The target is the DNA repair protein RecN from Sphaerochaeta sp.

Target sequence: MLRSKRREAAQRLQREVEERLKSLGMKEARFSILFQEIEPGPSGADEVSFAICANPGLPMRSIKDVASGGELSRIMLAVKTSLAESDSIPTLIFDEVDAGIGGSVALSVAQQLVHLGRTHQVIVITHLASIASKADTQFVVSKDIRNQMSYSTIRIVKGSERQKEIARMLSGDDNSPESLEHAKKLLQETP

Starting minibinder: MFFSEIIDVKGLDPDEQTKAILFAVAEMKSDPELYALSDDGGEPPVYQAERISDDKIRVEAFRSN

Structure prediction before any mutation:
Amino acid sequence: MLRSKRREAAQRLQREVEERLKSLGMKEARFSILFQEIEPGPSGADEVSFAICANPGLPMRSIKDVASGGELSRIMLAVKTSLAESDSIPTLIFDEVDAGIGGSVALSVAQQLVHLGRTHQVIVITHLASIASKADTQFVVSKDIRNQMSYSTIRIVKGSERQKEIARMLSGDDNSPESLEHAKKLLQETP
Amino acid sequence: MFFSEIIDVKGLDPDEQTKAILFAVAEMKSDPELYALSDDGGEPPVYQAERISDDKIRVEAFRSN
């Protein structure tokens, strides 16, 4: 009935997700969409689940059972990007997507987030300058004291203030000419 | 698991609305009562926001599929 169309769509999704995972630092990852017969219900007789194997030789596991938050976040980024088909889409928020990565993988994560941002509002919590520099709007969270009370505040950074914040994220020193120039280059690069 | 908060964004421009969403997420992440109820698999929550009226946005935290 609809099973052959579901299997064909699943194969396309599996290939697309696996290709994206390679860019996100998971070169050996296998991704599968599993169809299991269950009791008939409003959505039909099949249950769909996602399984992942991050490394060769390990068994496929449900993504619900993946223990690493950084890997799960990157898997979800790849899946959500591959499924982005509607203009009426909720905001997606990614935390820990930068866990345990840097360099070219961090750039690939940033590019995937920019791509997803064409169809979703994407909010990313990150400590990496290479990711933050690609955002349309950058917020900085701070602990402040007002009326002798400590609280968190959030401000938007733009222009030279944003350049200084990116430089601080790169090296912790927002006054170094080298860090400021590197920040300027990151902010000038297209996604 | 599912946590939900409705925030009032009346009179806020888009950047201020995003800031309000971020503040709601930060409060959810810092609430140990909410995280104690999610100790069943170690998955990080997935956060999302959805506009429910001109003045209201729902911010949600739940485990991903």
């Amino acid at each position: 009935m609809l099973r052959s169309k579901r299997r064909e769509a699943a194969q396309r999704l599996q290939r697309e997700v696996e290709e994206r995972l390679k860019s996100l630092g998971m070169k050996e990852a296998r991704f599968s969409i599993l169809f299991q017969e269950i009791e008939p219900g409003p959505s039909g007789a099949d249950e769909v689940s996602f399984a992942i194997c991050a490394n060769p030789g390990l068994p496929m596991r449900s993504i619900k059972d993946v223990a690493s938050g950084g890997e799960l976040s990157r898997i979800m980024l790849a899946v959500k990007t591959s499924l982005a088909e509607s203009d009426s889409i909720p905001t997606l928020i990614f935390d820990e997507v930068d866990a345990g990565i840097g360099g070219s993988v961090a750039l690939s994560v940033a590019q995937q987030l920019v791509h997803l941002g064409r169809t979703h509002q994407v909010i990313v919590i990150t400590h990496l300058a290479s990711i933050a520099s690609k955002a349309d709007t950058q917020f900085v969270v701070s602990k402040d004291i007002r009326n002798q009370m400590s609280y968190s505040t959030i401000r938007i950074v733009k222009g030279s203030e944003r350049q200084k914040e990116i430089a601080r994220m790169l090296s912790g020193d927002d006054n170094s000419p080298e860090s400021l120039e590197h920040a300027k280059k990151l902010l000038q690069e297209t996604p | 698991m599912f946590f939900s908060e409705i925030i009032d964004v009346k009179g806020l421009d888009p950047d201020e609305q995003t800031k309000a969403i971020l503040f709601a997420v930060a409060e959810m992440k810092s609430d140990p009562e909410l995280y104690a109820l999610s100790d069943d698999g170690g998955e990080p929550p997935v956060y999302q926001a959805e506009r429910i009226s001109d003045d209201k946005i729902r911010v949600e935290a739940f485990r991903s599929n």

All structures here are computed, as is every verdict on whether binding goes up, goes down or holds steady; nothing is measured.

## Mutant 1: D15Y and Y47D

D15Y puts an aromatic ring on the binder's first helix, and Y47D swaps one for a charge on its second strand. The starting design has no reliable placement on RecN, so its residues have no assignable contacts. The pair is predicted to weaken binding and is dropped. The mutant's placement is also uncertain, leaving the cause open.

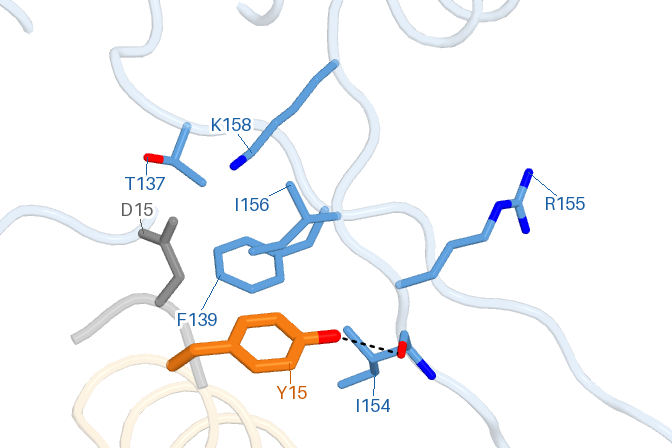
D15Y near target F139, I154 and I156, with the old side chain gray, the new one orange and target residues blue. Dashes in these pictures mark polar contacts in a single prediction; some don't hold up in repeat predictions, and the text doesn't count them.

## Mutant 2: D13S and T18V

D13S removes a loop charge from the starting design, and T18V replaces a hydroxyl with a methyl on the first helix. Predicted binding is essentially unchanged. The binder still has no settled position, and neither substitution is kept.

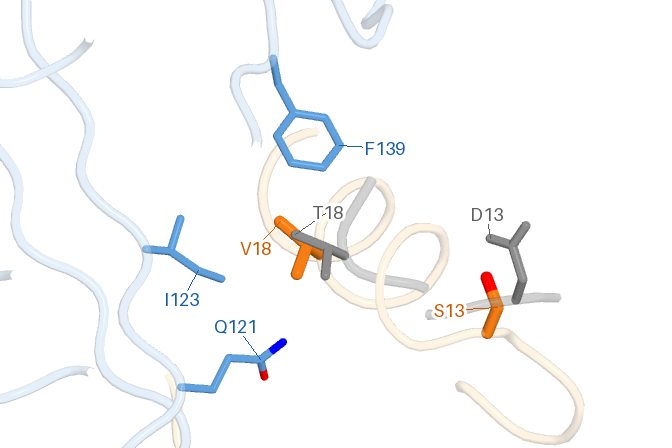
T18V and D13S, shown with target Q121, I123 and F139.

## Mutant 3: K29Y and A49V

K29Y trades a positive charge on the first helix for a ring, while A49V enlarges a second-strand residue. Together they are predicted to weaken binding, so the starting design stays. There are no trustworthy contacts to explain why.

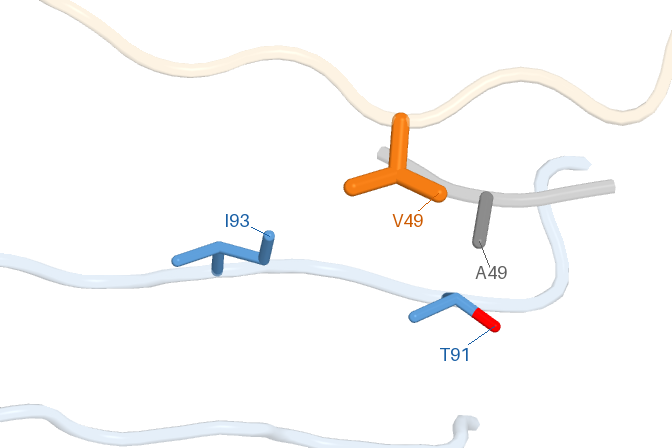
A49V beside target T91 and I93.

## Mutant 4: E43P and P44K

In the loop before the binder's second strand, E43P and P44K move a proline back one position and replace an acid with a base. The pair is predicted to leave binding about level and is set aside, with docking still unresolved.

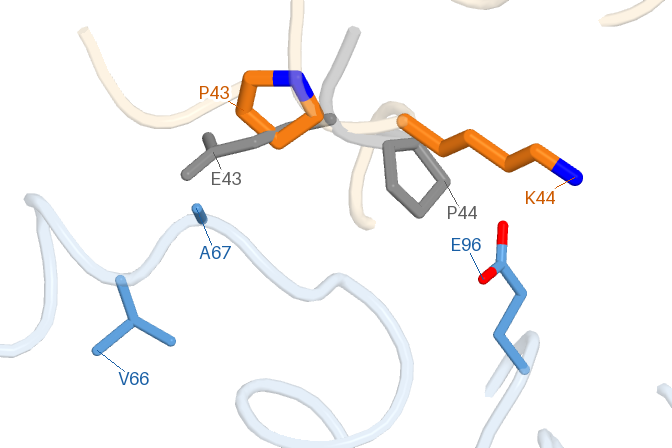
E43P and P44K with target V66, A67 and E96, the old binder overlaid on the new pose.

## Mutant 5: K19Q, E43W and Y47H

K19Q neutralizes a first-helix charge, E43W adds a bulky ring to the loop, and Y47H puts a smaller, more polar ring on the strand. Predicted binding hardly moves. No dependable interface emerges, and the starting design remains the best so far.

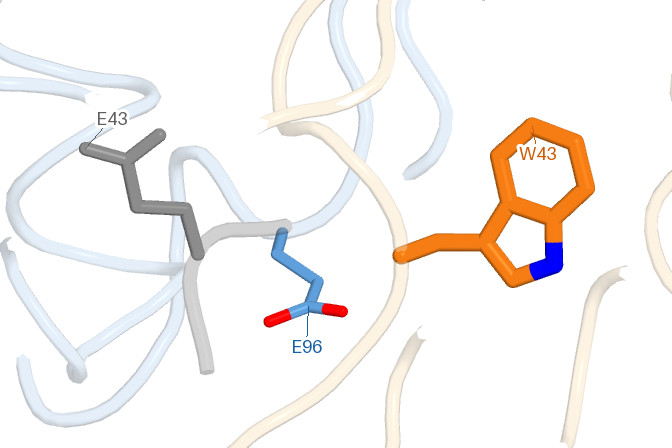
E43W near target E96, with the old binder overlaid on the new pose.

## Mutant 6: T18L and Y47F

T18L on the helix and Y47F on the strand each remove a hydroxyl from the binder. This combination is predicted to weaken binding and is discarded. The model cannot place it either, but extra hydrophobicity evidently brings no automatic gain.

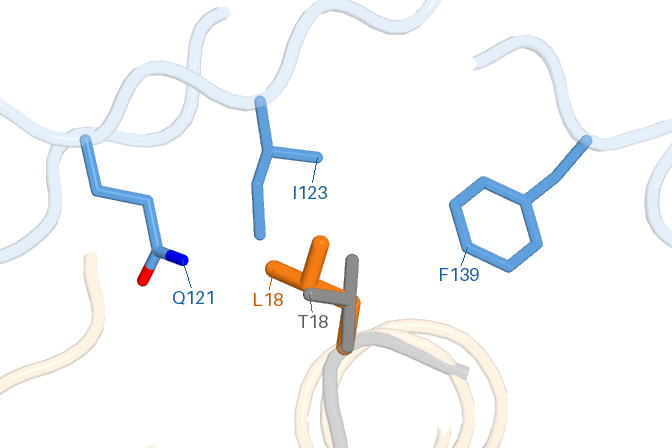
T18L with target Q121, I123 and F139.

## Mutant 7: E43P and S64L

E43P returns, now with S64L in the binder's C-terminal loop; neither old residue has a known partner. The pair is predicted to strengthen binding and becomes the best design so far.

The binder now has a credible pose, with P43 against target K64 and L64 against target I63 and M76. Leucine plausibly supplies a hydrophobic anchor that serine cannot. E43P gave no gain in mutant 4, which hints at S64L, although P44K complicates that comparison.

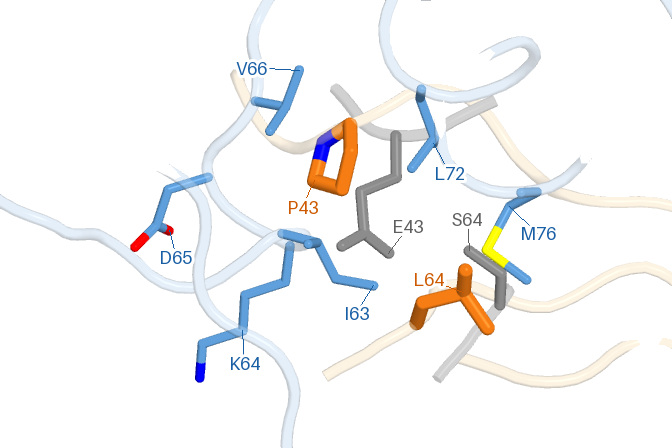
E43P and S64L among target I63, K64, V66, L72 and M76.

## Mutant 8: K19A and A61P

K19A shortens a helix residue that lies against target F139, I154 and I156 and hydrogen-bonds to the I154 backbone. A61P changes a third-strand residue with no consistent target contact. The mutant is predicted to strengthen binding greatly, and both substitutions carry forward.

A19 touches only target I154, P61 stays off the interface, and the binder shifts. Binder I21 and V25 now meet target I93, while L22 moves from target F139 to I125. Binder P43 and P44 lose target K64 and L72, respectively. Removing a long, charged side chain may let the helix settle onto the hydrophobic strands, but proline could also contribute by reshaping the binder.

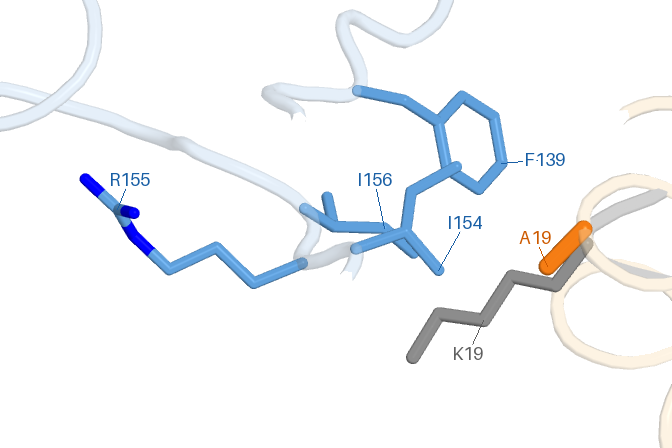
K19A facing target F139, I154 and I156.

## Mutant 9: I21M, L22F and Y47L

The substitutions are I21M, L22F and Y47L. In the best design so far, I21 rests on target I93 and I123, and L22 on I123 and I125. Y47 lies against target I93 and pairs with its backbone. Changing all three is predicted to weaken binding, so none is retained.

M21 loses target I93, F22 adds F139 and I154, and L47 keeps the backbone hydrogen bond and side-chain contact. Poorer coverage of target I93 could be the cost, though no single substitution can be blamed.

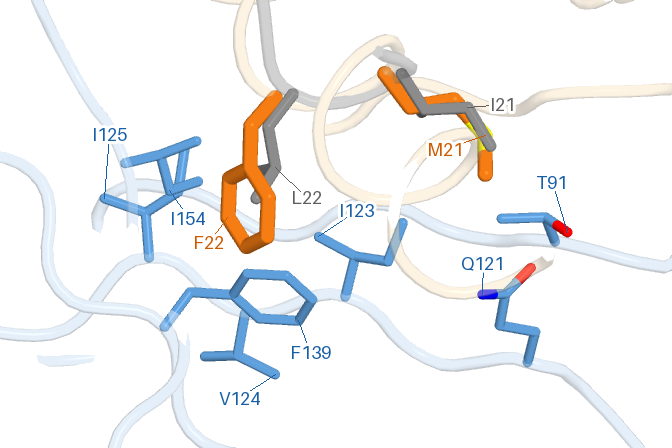
L22F and I21M with target residues including I123, I125, F139 and I154.

## Mutant 10: I21F and Y47M

I21F and Y47M again alter two binder residues that sit on target I93. Binding is predicted to weaken sharply, and the mutant is rejected. It no longer docks convincingly. Taken with mutant 9, this suggests that isoleucine and tyrosine fit this spot better than the replacements, without showing which matters more.

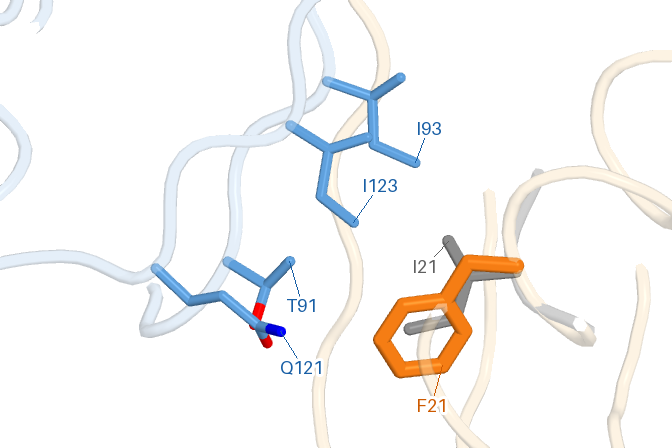
I21F with target T91, I93, Q121 and I123.

## Mutant 11: K29Q and A49S

K29Q removes the charge behind a salt bridge to target D95. A49S adds a hydroxyl to a residue that touches target T91 and pairs with its backbone. The two are predicted to weaken binding and are left behind.

S49 preserves both interactions, whereas Q29 offers target D95 only a hydrogen bond. Lost charge pairing is the likelier explanation, though serine may play a part.

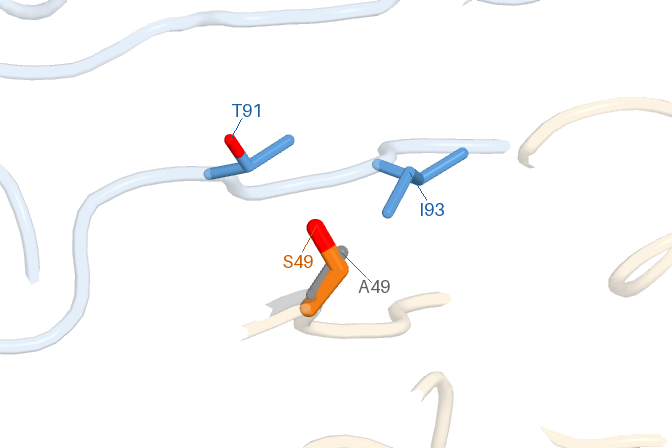
A49S next to target T91 and I93.

## Mutant 12: T18I, V25I and F62L

T18I replaces a helix residue that hydrogen-bonds to target Q121 and touches I123 and F139. V25I enlarges one resting on target I93, and F62L trims a loop residue lying on target M76, K80 and L92. The trio is predicted to strengthen binding and becomes the best design so far.

I18 gives up the hydrogen bond but contacts the same target residues, and I25 stays on I93. L62 loses target L92; elsewhere, binder L64 gains target K80 and I21 loses I123. The larger helix side chains may fill the hydrophobic surface better. Since T18V and T18L brought no gain in earlier combinations, any benefit at position 18 probably depends on shape or context.

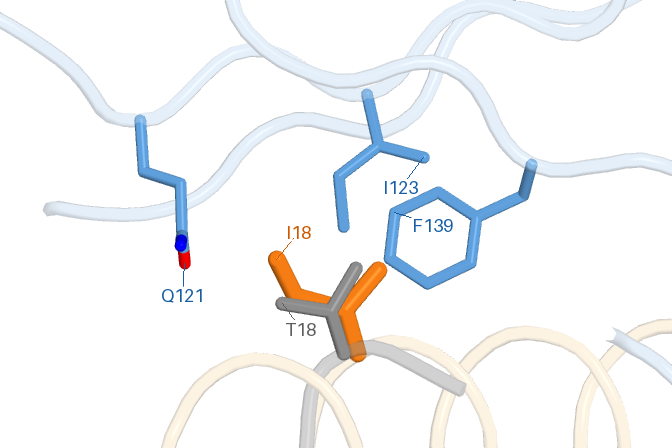
T18I against target Q121, I123 and F139.

## Mutant 13: L22A and L64A

L22A cuts back a leucine touching target I123, I125 and I154, and L64A one nestled among target F50, I63, V79 and K80. The result is predicted to weaken binding severely, so both leucines stay.

A22 merely grazes target I154, and A64 keeps only I63. Alanine is probably too short to fill either hydrophobic patch, though their separate costs are unknown.

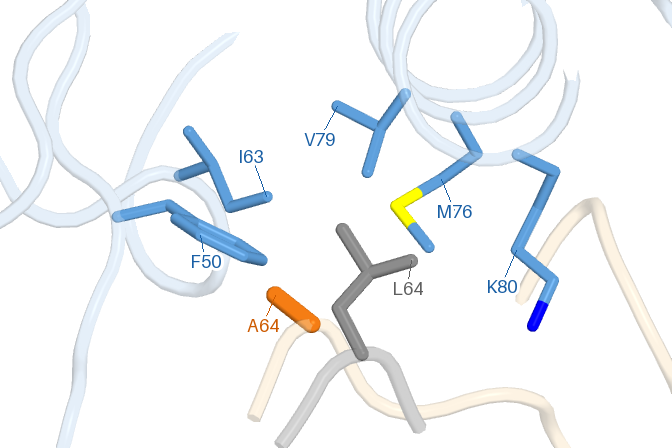
L64A amid target F50, I63, M76, V79 and K80.

## Mutant 14: L22F and P45S

L22F enlarges that same helix leucine. P45S replaces a loop proline that contacts target G69, L72, S73 and E96 and forms a backbone hydrogen bond with D95. The pair is predicted to strengthen binding, and both are kept.

F22 lies on target I125 and V141. S45 gives up proline's packing but keeps the D95 bond and adds one to the target G69 backbone. Binder I21 regains target I123, L62 regains L92, and L64 trades K80 for M76. Serine's hydroxyl may suit this exposed backbone while the ring fills hydrophobic space. L22F also appeared in the weaker-predicted mutant 9, so it cannot be credited alone.

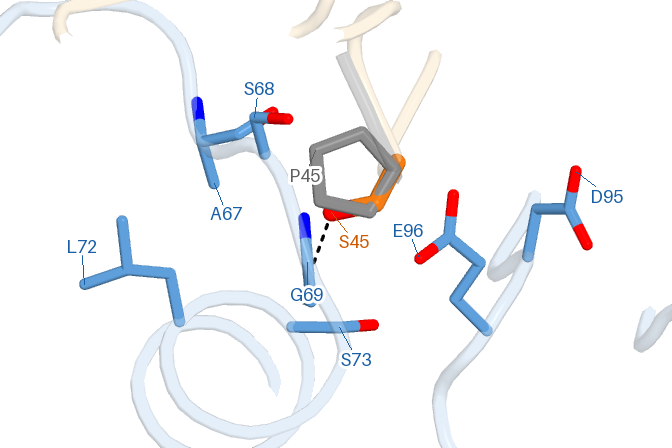
P45S with target residues including G69, L72, S73, D95 and E96.

## Mutant 15: G42P and Q48E

G42P stiffens a loop glycine that just brushes target S68, and Q48E charges a strand residue lying on target I89. These substitutions are predicted to weaken binding and are not adopted.

E48 keeps target I89 and forms a salt bridge with K80, while P42 only skims target K64, V66, A67 and L72. Binder S45 gains target E96, but L62 loses L92. Loop strain or the cost of partly burying a charge may outweigh the new bridge; the contacts do not settle it.

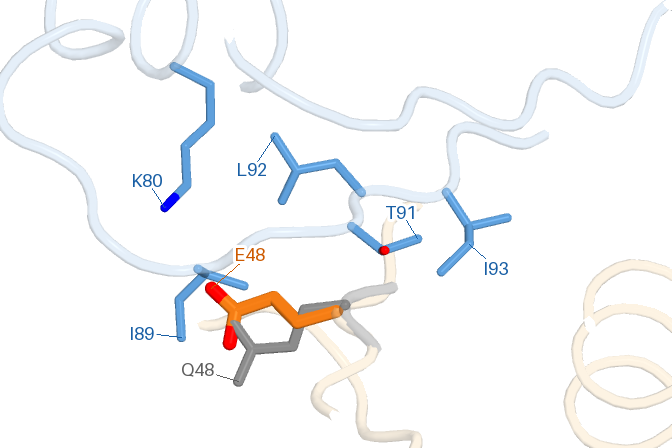
Q48E with target K80, I89, T91, L92 and I93.

## What RecN wants from a binder

Mutant 14 is the best overall, with a confidently modelled interface and much stronger predicted binding than the start. It carries T18I, K19A, L22F, V25I, E43P, P45S, A61P, F62L and S64L.

Final sequence: MFFSEIIDVKGLDPDEQIAAIFFAIAEMKSDPELYALSDDGGPPSVYQAERISDDKIRVEPLRLN

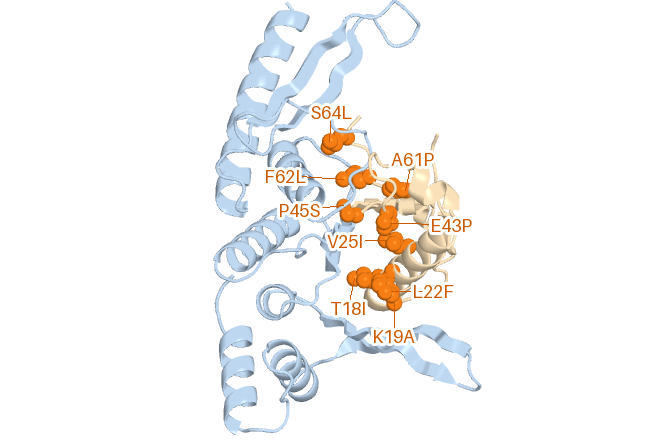
The final complex, with the target pale blue, the binder pale orange and side chains that differ from the start as orange spheres.

The predictions favor a hydrophobic helix face across the target's strands. Binder I18, I21, F22 and I25 cover target I93, I123, I125, F139 and V141, with a small A19 and an aromatic F23 against target I154. At the end of that face, binder K29 supplies a positive charge for target D95.

They also favor strand pairing, with the backbones of binder S45, Y47 and A49 bonded to target D95, I93 and T91. On the target's helical side, hydrophobic binder V46 and L64 cover M76, with L64 also reaching target F50, I63 and V79, and L62 resting on target K80 and L92.

The combinations to avoid, by these predictions, are those that shrink binder positions 22 and 64, replace I21 and Y47 together, neutralize K29 alongside a change at A49, or pair proline at 42 with glutamate at 48.